Nanobody variants against a Corynebacterium MmcQ-like protein

A lone phenylalanine sat in a loop of the largely helical site on the target, an MmcQ-like protein from Corynebacterium. The binder was a nanobody (VHH) that faced this site with its CDR2 and CDR3 loops. None of these nanobodies was made or assayed, so every structure and outcome below is a prediction.

Target sequence: MDLHHVGREHALSLVQATKEYPFGPETEVFKIRGKMFLYISMHEGEPIITLKADPEIGASLRSSFPSITPGYHMNKIHWISIRNGERITEDLVVGLVETSYHLVVSSLPKSKRP

Starting nanobody: QLQLVESGGGLVQPGGSLRLSCEASGFTFSKNIMGWYRQAPGKQRELVAFILRDGGAVYADSVKGRFTISRDNAKNTVYLQMNSLRPEDTAIYYCAKATILYKILRPDEADYWGKGTPVTVSS

This is the structural model for those sequences.
């Protein structure tokens, strides 16, 4: 599965999501109202995506999927990194990107939410 | 009209097993993520397990290895097989559904909840 394509296309479909390249064209950062919810990058030659999850949910995901690890270069309590692997499906990736977006939106003042 | 009807709860001794069922109607079951939550007296409702549309299952750490969530799209039913039960598993168990993952992960945001089925683990 093309992990970057799936993550990117879903993130772009989310209301008022924006994309930036703060570290050059190899790293894509997706934001809502200036706050990051998805980070698309390469790690040791492998495509990864990094996104926000509640700590308990993140722990459950990491224990249920070998391809889900603590977030690279991010707060490891609140961020997870995903690479291709067993049971890493489009449905899961789309759902996790959307979850990260809504977690960030829920942290915004109500007047600034999409 | 939308319904989620849980069954299979009851009284069981520590170390015992129960199988919970949640029969759904009034929506397209196969397009929904299904989850089991539980609420013990005086505690907040907590996620036990959820199952994706394709059958991918995720478990709370407290139940991993003891509980198995499964779904049968032909019967519009989600199951929770509970083995090696402990007194701390005593709770009302609720079935929930949502069309998007983040709502099943947040108990107060699921699209719909059943009335629950009580489980008591006691000698």
């Amino acid at each position: 599965m093309d992990l970057h394509h799936v993550g990117r296309e879903h993130a772009l479909s989310l209301v008022q999501a924006t994309k930036e390249y703060p570290f050059g064209p190899e790293t894509e950062v997706f934001k809502i109202r200036g706050k990051m919810f998805l980070y698309i990058s390469m790690h040791e030659g492998e495509p990864i995506i990094t996104l926000k999850a509640d700590p308990e949910i993140g722990a459950s995901l990491r224990s249920s999927f070998p391809s889900i690890t603590p977030g690279y270069h991010m707060n490891k309590i609140h961020w997870i990194s995903i690479r291709n692997g067993e049971r890493i499906t489009e449905d899961l990736v789309v759902g996790l990107v959307e979850t990260s977006y809504h977690l960030v939106v829920s942290s915004l003042p109500k007047s600034k939410r999409p | 009209q939308l319904q989620l009807v849980e069954s299979g709860g009851g009284l069981v001794q520590p170390g015992g097993s129960l199988r919970l069922s949640c029969e759904a109607s009034g929506f397209t079951f196969s397009k929904n993520i299904m989850g089991w939550y539980r609420q013990a007296p005086g505690k907040q409702r907590e996620l036990v397990a959820f199952i994706l549309r394709d059958g991918g299952a995720v478990y709370a750490d407290s139940v991993k290895g003891r509980f198995t969530i499964s779904r049968d799209n032909a019967k519009n039913t989600v199951y929770l097989q509970m083995n090696s039960l402990r007194p701390e598993d005593t709770a009302i168990y609720y079935c929930a559904k949502a069309t998007i993952l983040y709502k099943i992960l947040r108990p107060d945001e699921a699209d719909y909840w059943g009335k629950g089925t009580p489980v008591t683990v006691s000698s």

Residues were numbered sequentially along each chain, without an antibody numbering scheme. Each trial changed the current lead, the best nanobody up to that point, and was compared with it.

Trial 1. Glu109Leu replaced a CDR3 glutamate that had no lasting contact with the target. Predicted affinity was essentially unchanged, and the starting design remained the current lead. The leucine made no lasting contact either, which probably explained the indifference.

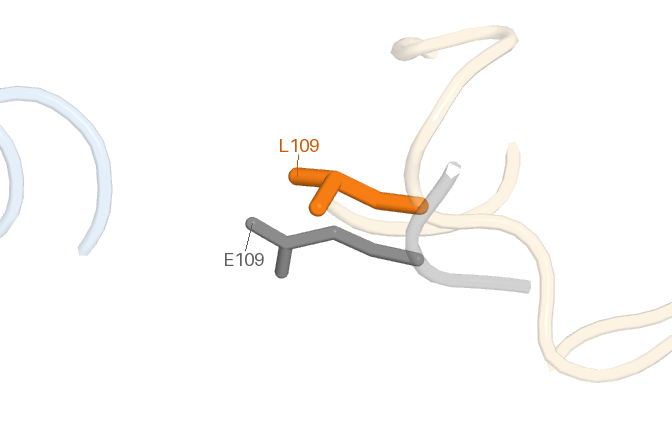
Glu109Leu, with the old side chain gray and the new one orange; target residues, blue in close-ups, were too distant to draw. Throughout, dashed lines are the polar contacts of just the one model drawn; the text goes by what most predictions agree on, which may be fewer bonds.

Trial 2. Ile33Val in CDR1 and Lys103Arg in CDR3 altered two residues that did not engage the target. The pair ranked about level with the current lead and was dropped. Both replacements were conservative, and neither formed a steady contact.

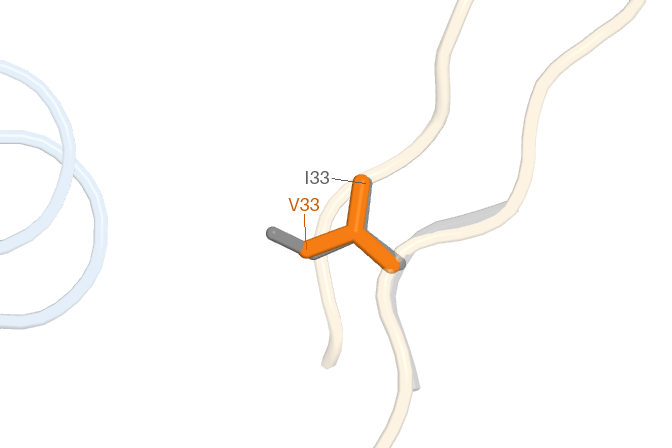
Ile33Val, with no target residue near enough to show.

Trial 3. Glu109Leu was combined with Ala110Pro, at neighbouring CDR3 positions without steady target contacts. This variant outperformed the start in silico and became the current lead. Neither new residue engaged the target, and binder Leu105 lost its packing against target Thr99, so the contacts did not explain the gain. Since Glu109Leu alone had been neutral, the proline probably mattered, alone or with the leucine, perhaps by restricting the loop's shape.

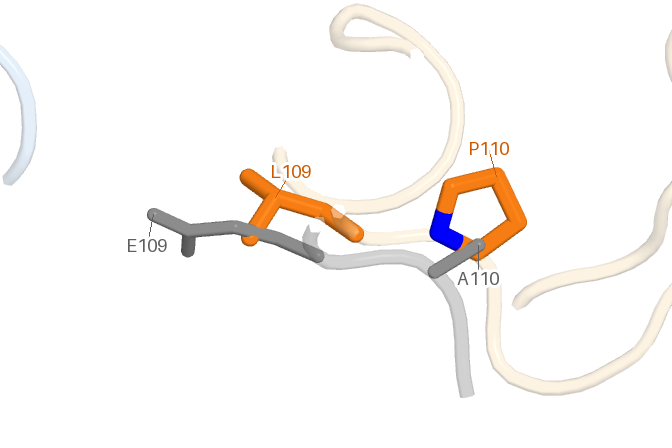
Glu109Leu and Ala110Pro, with no target residue within drawing range.

Trial 4. Ala57Tyr enlarged a CDR2 residue that only grazed target Ser64 and Arg87. The modelled interface improved, and the change was kept. Tyr57 lay against target Arg87 and made a backbone hydrogen bond to it. Binder Leu52 and Asp54 gained packing against target Asp91, while binder Lys64 stopped packing against target Ser63. The benefit may have come from better seating of CDR2 as a whole more than from the ring itself.

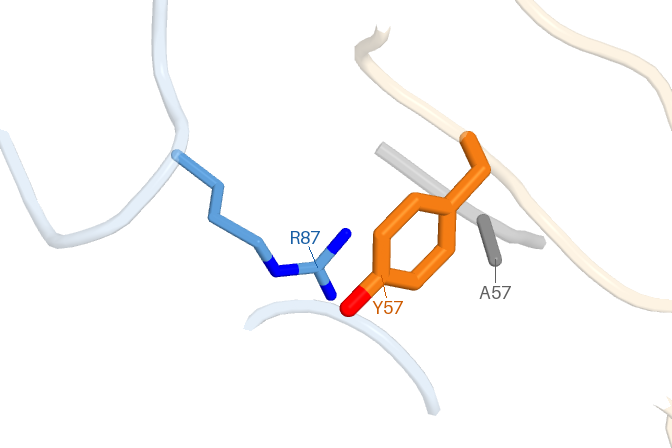
Ala57Tyr beside target Arg87.

Trial 5. Tyr102Thr shortened a CDR3 residue that made a backbone hydrogen bond to target Thr99 and rested against target Thr99, His102 and Leu103. Predicted affinity was far lower, and the tyrosine stayed. The variant could not be placed reliably on the target. A small, branched side chain presumably could not cover the helix surface that the ring had spanned.

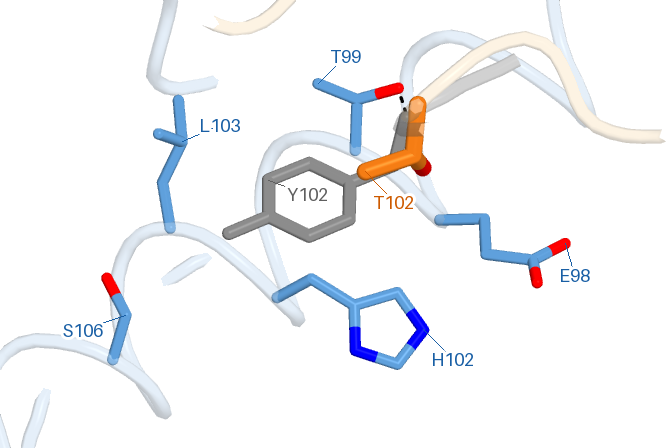
Tyr102Thr with target Glu98, Thr99, His102, Leu103 and Ser106.

Trial 6. Gly56Val added a side chain at a CDR2 position that had no regular contact with the target. It ranked better and was carried forward. Val56 nestled against target Phe65 and Thr89, probably burying nonpolar surface that glycine had left uncovered.

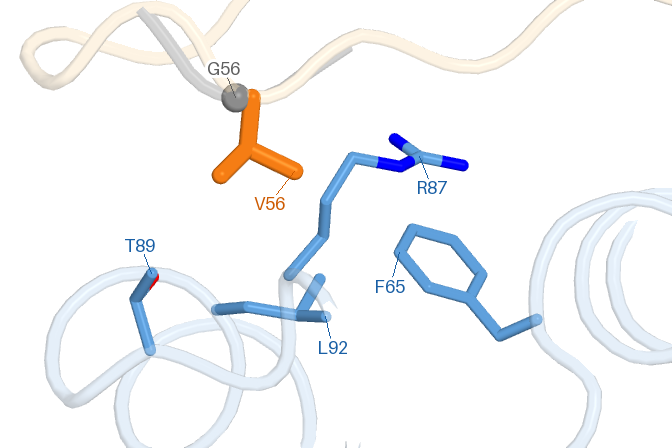
Gly56Val with target Phe65, Arg87, Thr89 and Leu92.

Trial 7. Arg106Ile replaced a CDR3 arginine that formed a salt bridge with target Asp54. The change was expected to hurt binding greatly and was discarded. Ile106 merely brushed target Leu103. The salt bridge was gone, but the penalty may have owed more to placing a branched, wholly nonpolar side chain near an acidic group.

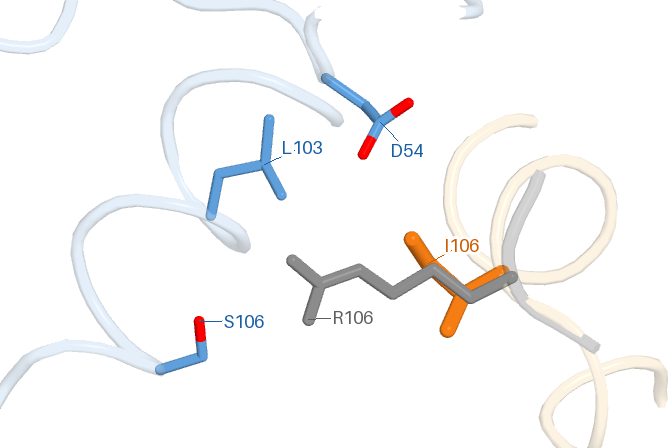
Arg106Ile with target Asp54, Leu103 and Ser106.

Trial 8. Arg106His exchanged the same partner of target Asp54 for a polar ring. Predicted affinity hardly moved, and the current lead kept its arginine. His106 made only glancing contact with target Asp54 and Leu103. The salt bridge therefore seemed dispensable, with polarity or shape separating histidine from isoleucine.

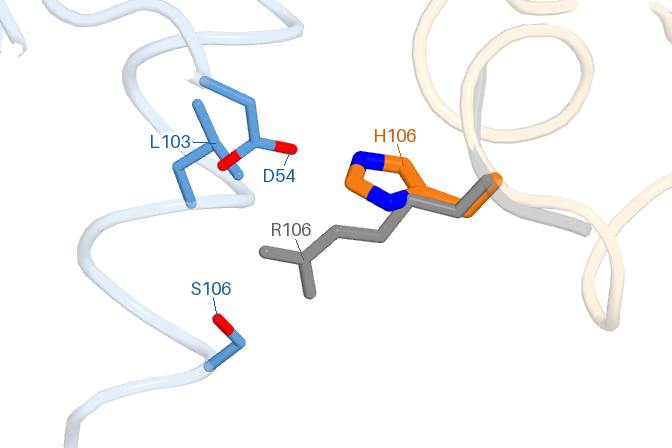
Arg106His with target Asp54, Leu103 and Ser106.

Trial 9. Tyr57Ser removed the ring from the CDR2 residue that leaned on target Arg87 and shared a backbone hydrogen bond with it. The two designs ranked about equally, so Tyr57 remained. Serine lost the packing but kept the hydrogen bond, suggesting that backbone placement mattered more than bulk. The contacts did not reveal why alanine had lacked that bond.

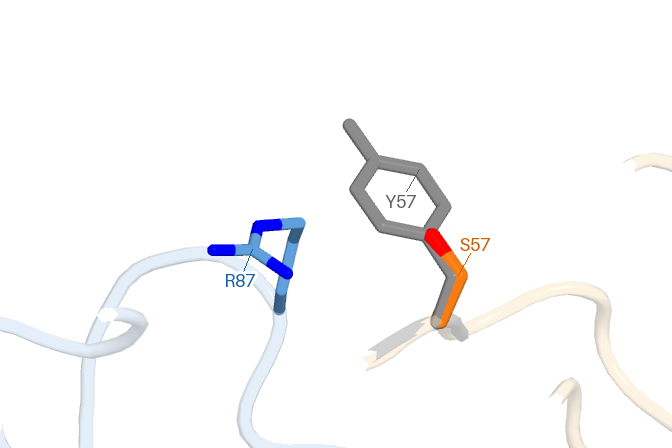
Tyr57Ser beside target Arg87.

Trial 10. Leu52Arg put a charge at a CDR2 position that packed against target Asp91 and Leu92. The variant underperformed badly in silico and was set aside. No dependable binding arrangement emerged. Despite the nearby aspartate, a long, charged side chain probably fitted poorly against the nonpolar target Leu92.

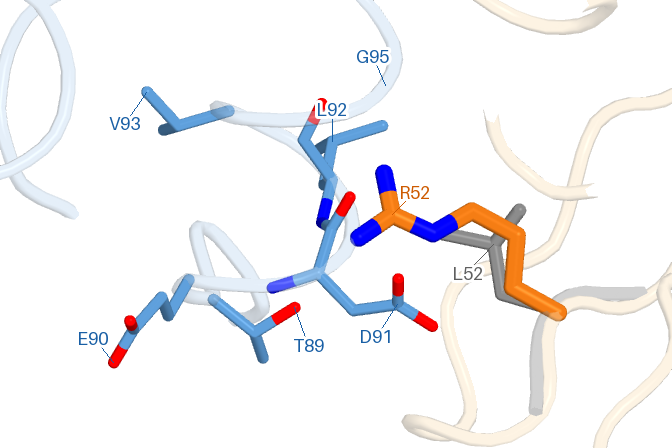
Leu52Arg laid onto the earlier design's pose, with target Thr89, Glu90, Asp91, Leu92, Val93 and Gly95.

Trial 11. Tyr57Phe and Tyr102Glu changed two tyrosines, the first adjoining target Arg87 and the second target Thr99, His102 and Leu103. Together they ranked worse, and neither was kept. Phe57 retained only the backbone hydrogen bond, and binder Asp54 stopped packing against target Asp91. Glu102 kept its contacts with target Thr99 and His102 and added a hydrogen bond to the histidine, but missed target Leu103. That lost nonpolar contact was a plausible cause, although the two changes were not separated.

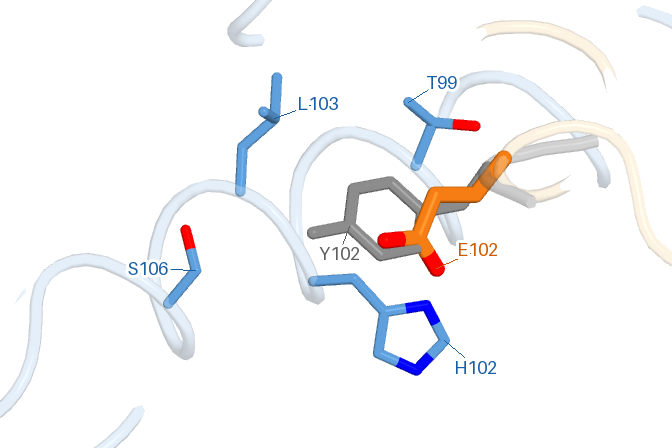
Tyr102Glu with target Thr99, His102, Leu103 and Ser106.

Trial 12. Tyr102Gln substituted a neutral amide for the ring lying across target Thr99, His102 and Leu103. The modelled interface deteriorated, leaving the current lead in place. Gln102 preserved the backbone hydrogen bond and the packing on target Thr99 and His102, but not on Leu103. A loss without any added charge suggested that the ring's reach and broad surface were important.

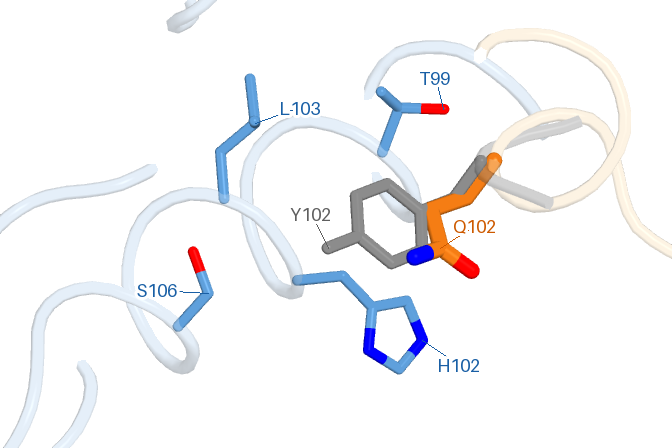
Tyr102Gln with target Thr99, His102, Leu103 and Ser106.

Trial 13. Tyr59Val altered a CDR2 residue joined to target Ser60 by a backbone hydrogen bond. It was expected neither to help nor to hurt, and was not adopted. Val59 only skimmed target Ser60 and Ser64. Packing also lapsed between binder Tyr57 and target Arg87, and between binder Val58 and target Leu61, so these contacts apparently contributed little.

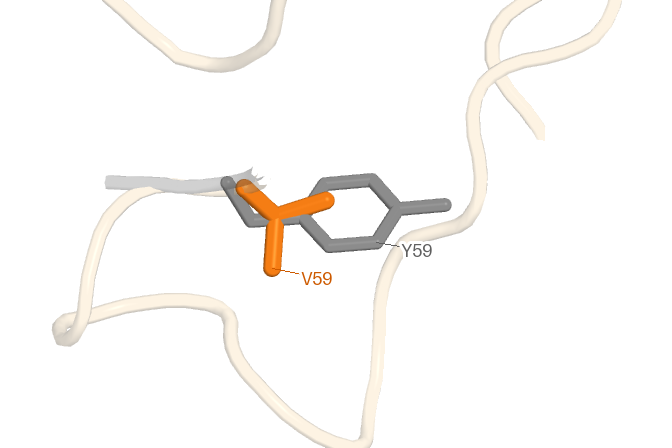
Tyr59Val, with no target residue close enough to appear.

Trial 14. Leu52Trp placed a bulky ring where leucine had met target Asp91 and Leu92. It ranked far worse, and leucine was retained. Trp52 still touched target Leu92, but its neighbours suffered. Binder Arg53 lost its backbone hydrogen bond to target Asp91, and binder Asp54 lost both its hydrogen bond to target Thr89 and its packing on Asp91. The ring probably wedged this stretch of CDR2 away from the target.

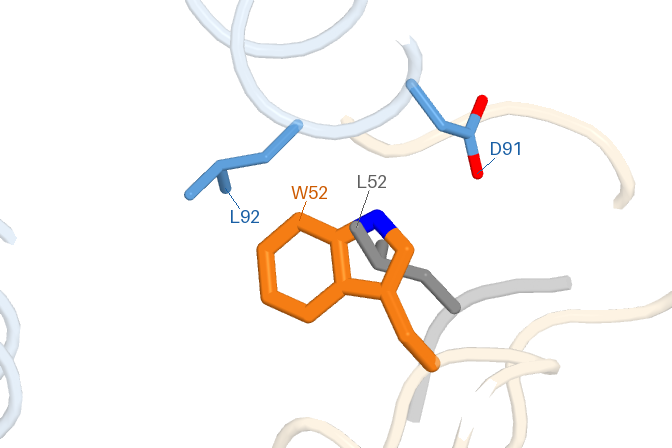
Leu52Trp with target Asp91 and Leu92.

Trial 15. Val56Asn and Val58Asp made two CDR2 positions polar. Val56 had touched target Phe65 and Thr89, and Val58 had touched target Ser60, Leu61 and Phe65. Predicted affinity was much lower, so both valines stayed. Modelling gave no trustworthy complex. Burying an amide and a carboxylate around the phenylalanine would probably be costly, though neither change could be blamed individually.

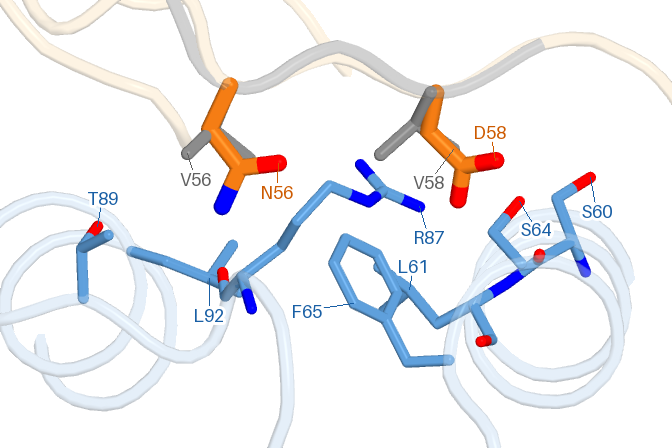
Val56Asn and Val58Asp laid onto the earlier design's pose, with target Ser60, Leu61, Ser64, Phe65, Arg87, Thr89 and Leu92.

Trial 16. Tyr102Asp swapped the ring covering target Thr99, His102 and Leu103 for a short acid. In silico it underperformed by a wide margin and was rejected. Asp102 held on to target Thr99 and His102 but not Leu103. The backbone hydrogen bond from binder Arg53 to target Asp91 also disappeared, as did the salt bridge from binder Arg106 to target Asp54. Poor coverage here may thus have unsettled both loops.

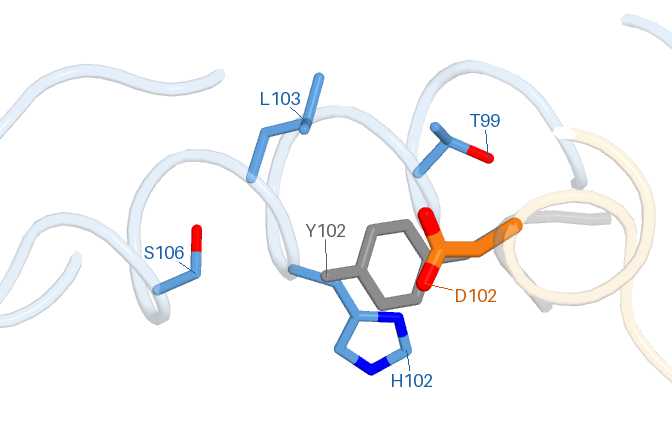
Tyr102Asp with target Thr99, His102, Leu103 and Ser106.

Trial 17. Leu52Ala trimmed the side chain touching target Asp91 and Leu92, while Tyr102His shrank the ring on target Thr99, His102 and Leu103. The modelled interface deteriorated sharply, and the pair was dropped. Ala52 made no steady contact, and binder Arg53 lost its backbone hydrogen bond to target Asp91. The new histidine hydrogen-bonded to target Glu98 and packed against target Glu98, Thr99 and His102, but lacked the Leu103 contact and the backbone bond to Thr99. Nearby CDR3 contacts shifted too. Either change, or both, could have caused the decline.

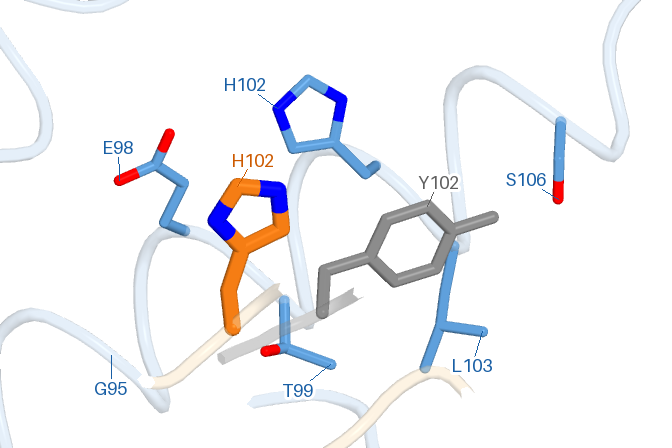
Tyr102His with target Gly95, Glu98, Thr99, His102, Leu103 and Ser106.

The best design overall came from trial 6 and carried Gly56Val, Ala57Tyr, Glu109Leu and Ala110Pro. It ranked far better than the start, and its interface was predicted with confidence.

Final nanobody: QLQLVESGGGLVQPGGSLRLSCEASGFTFSKNIMGWYRQAPGKQRELVAFILRDGVYVYADSVKGRFTISRDNAKNTVYLQMNSLRPEDTAIYYCAKATILYKILRPDLPDYWGKGTPVTVSS

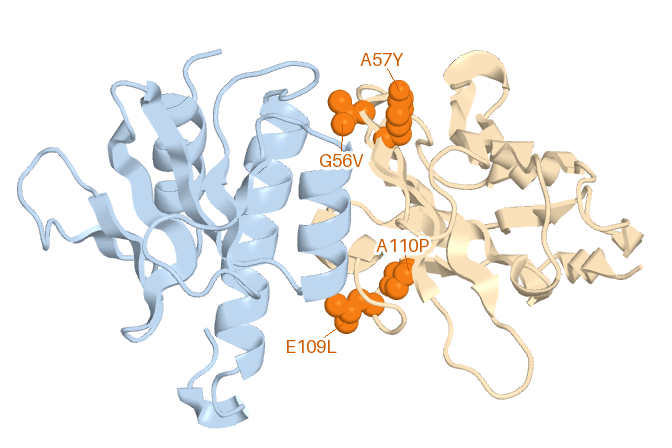
The whole final complex, with the target pale blue, the binder pale orange and the side chains that differ from the start as orange spheres.

In CDR2, the predictions favored moderately sized nonpolar side chains: Leu52 against target Leu92, and Val56 and Val58 around target Phe65. Binder Arg53 and Asp54 supplied polar contacts to target Asp91 and Thr89, respectively, but were never varied. Binder position 57 accepted tyrosine or serine, both with a backbone hydrogen bond to target Arg87, and position 59 tolerated valine.

In CDR3, the predictions favored tyrosine at 102, spanning target Thr99, His102 and Leu103, along with arginine or histidine at 106 and Pro110 beside Leu109 outside the interface. The binder changes they argued against were a smaller polar or acidic residue at 102, isoleucine at 106, arginine or tryptophan at 52, and polar replacements for Val56 and Val58 together.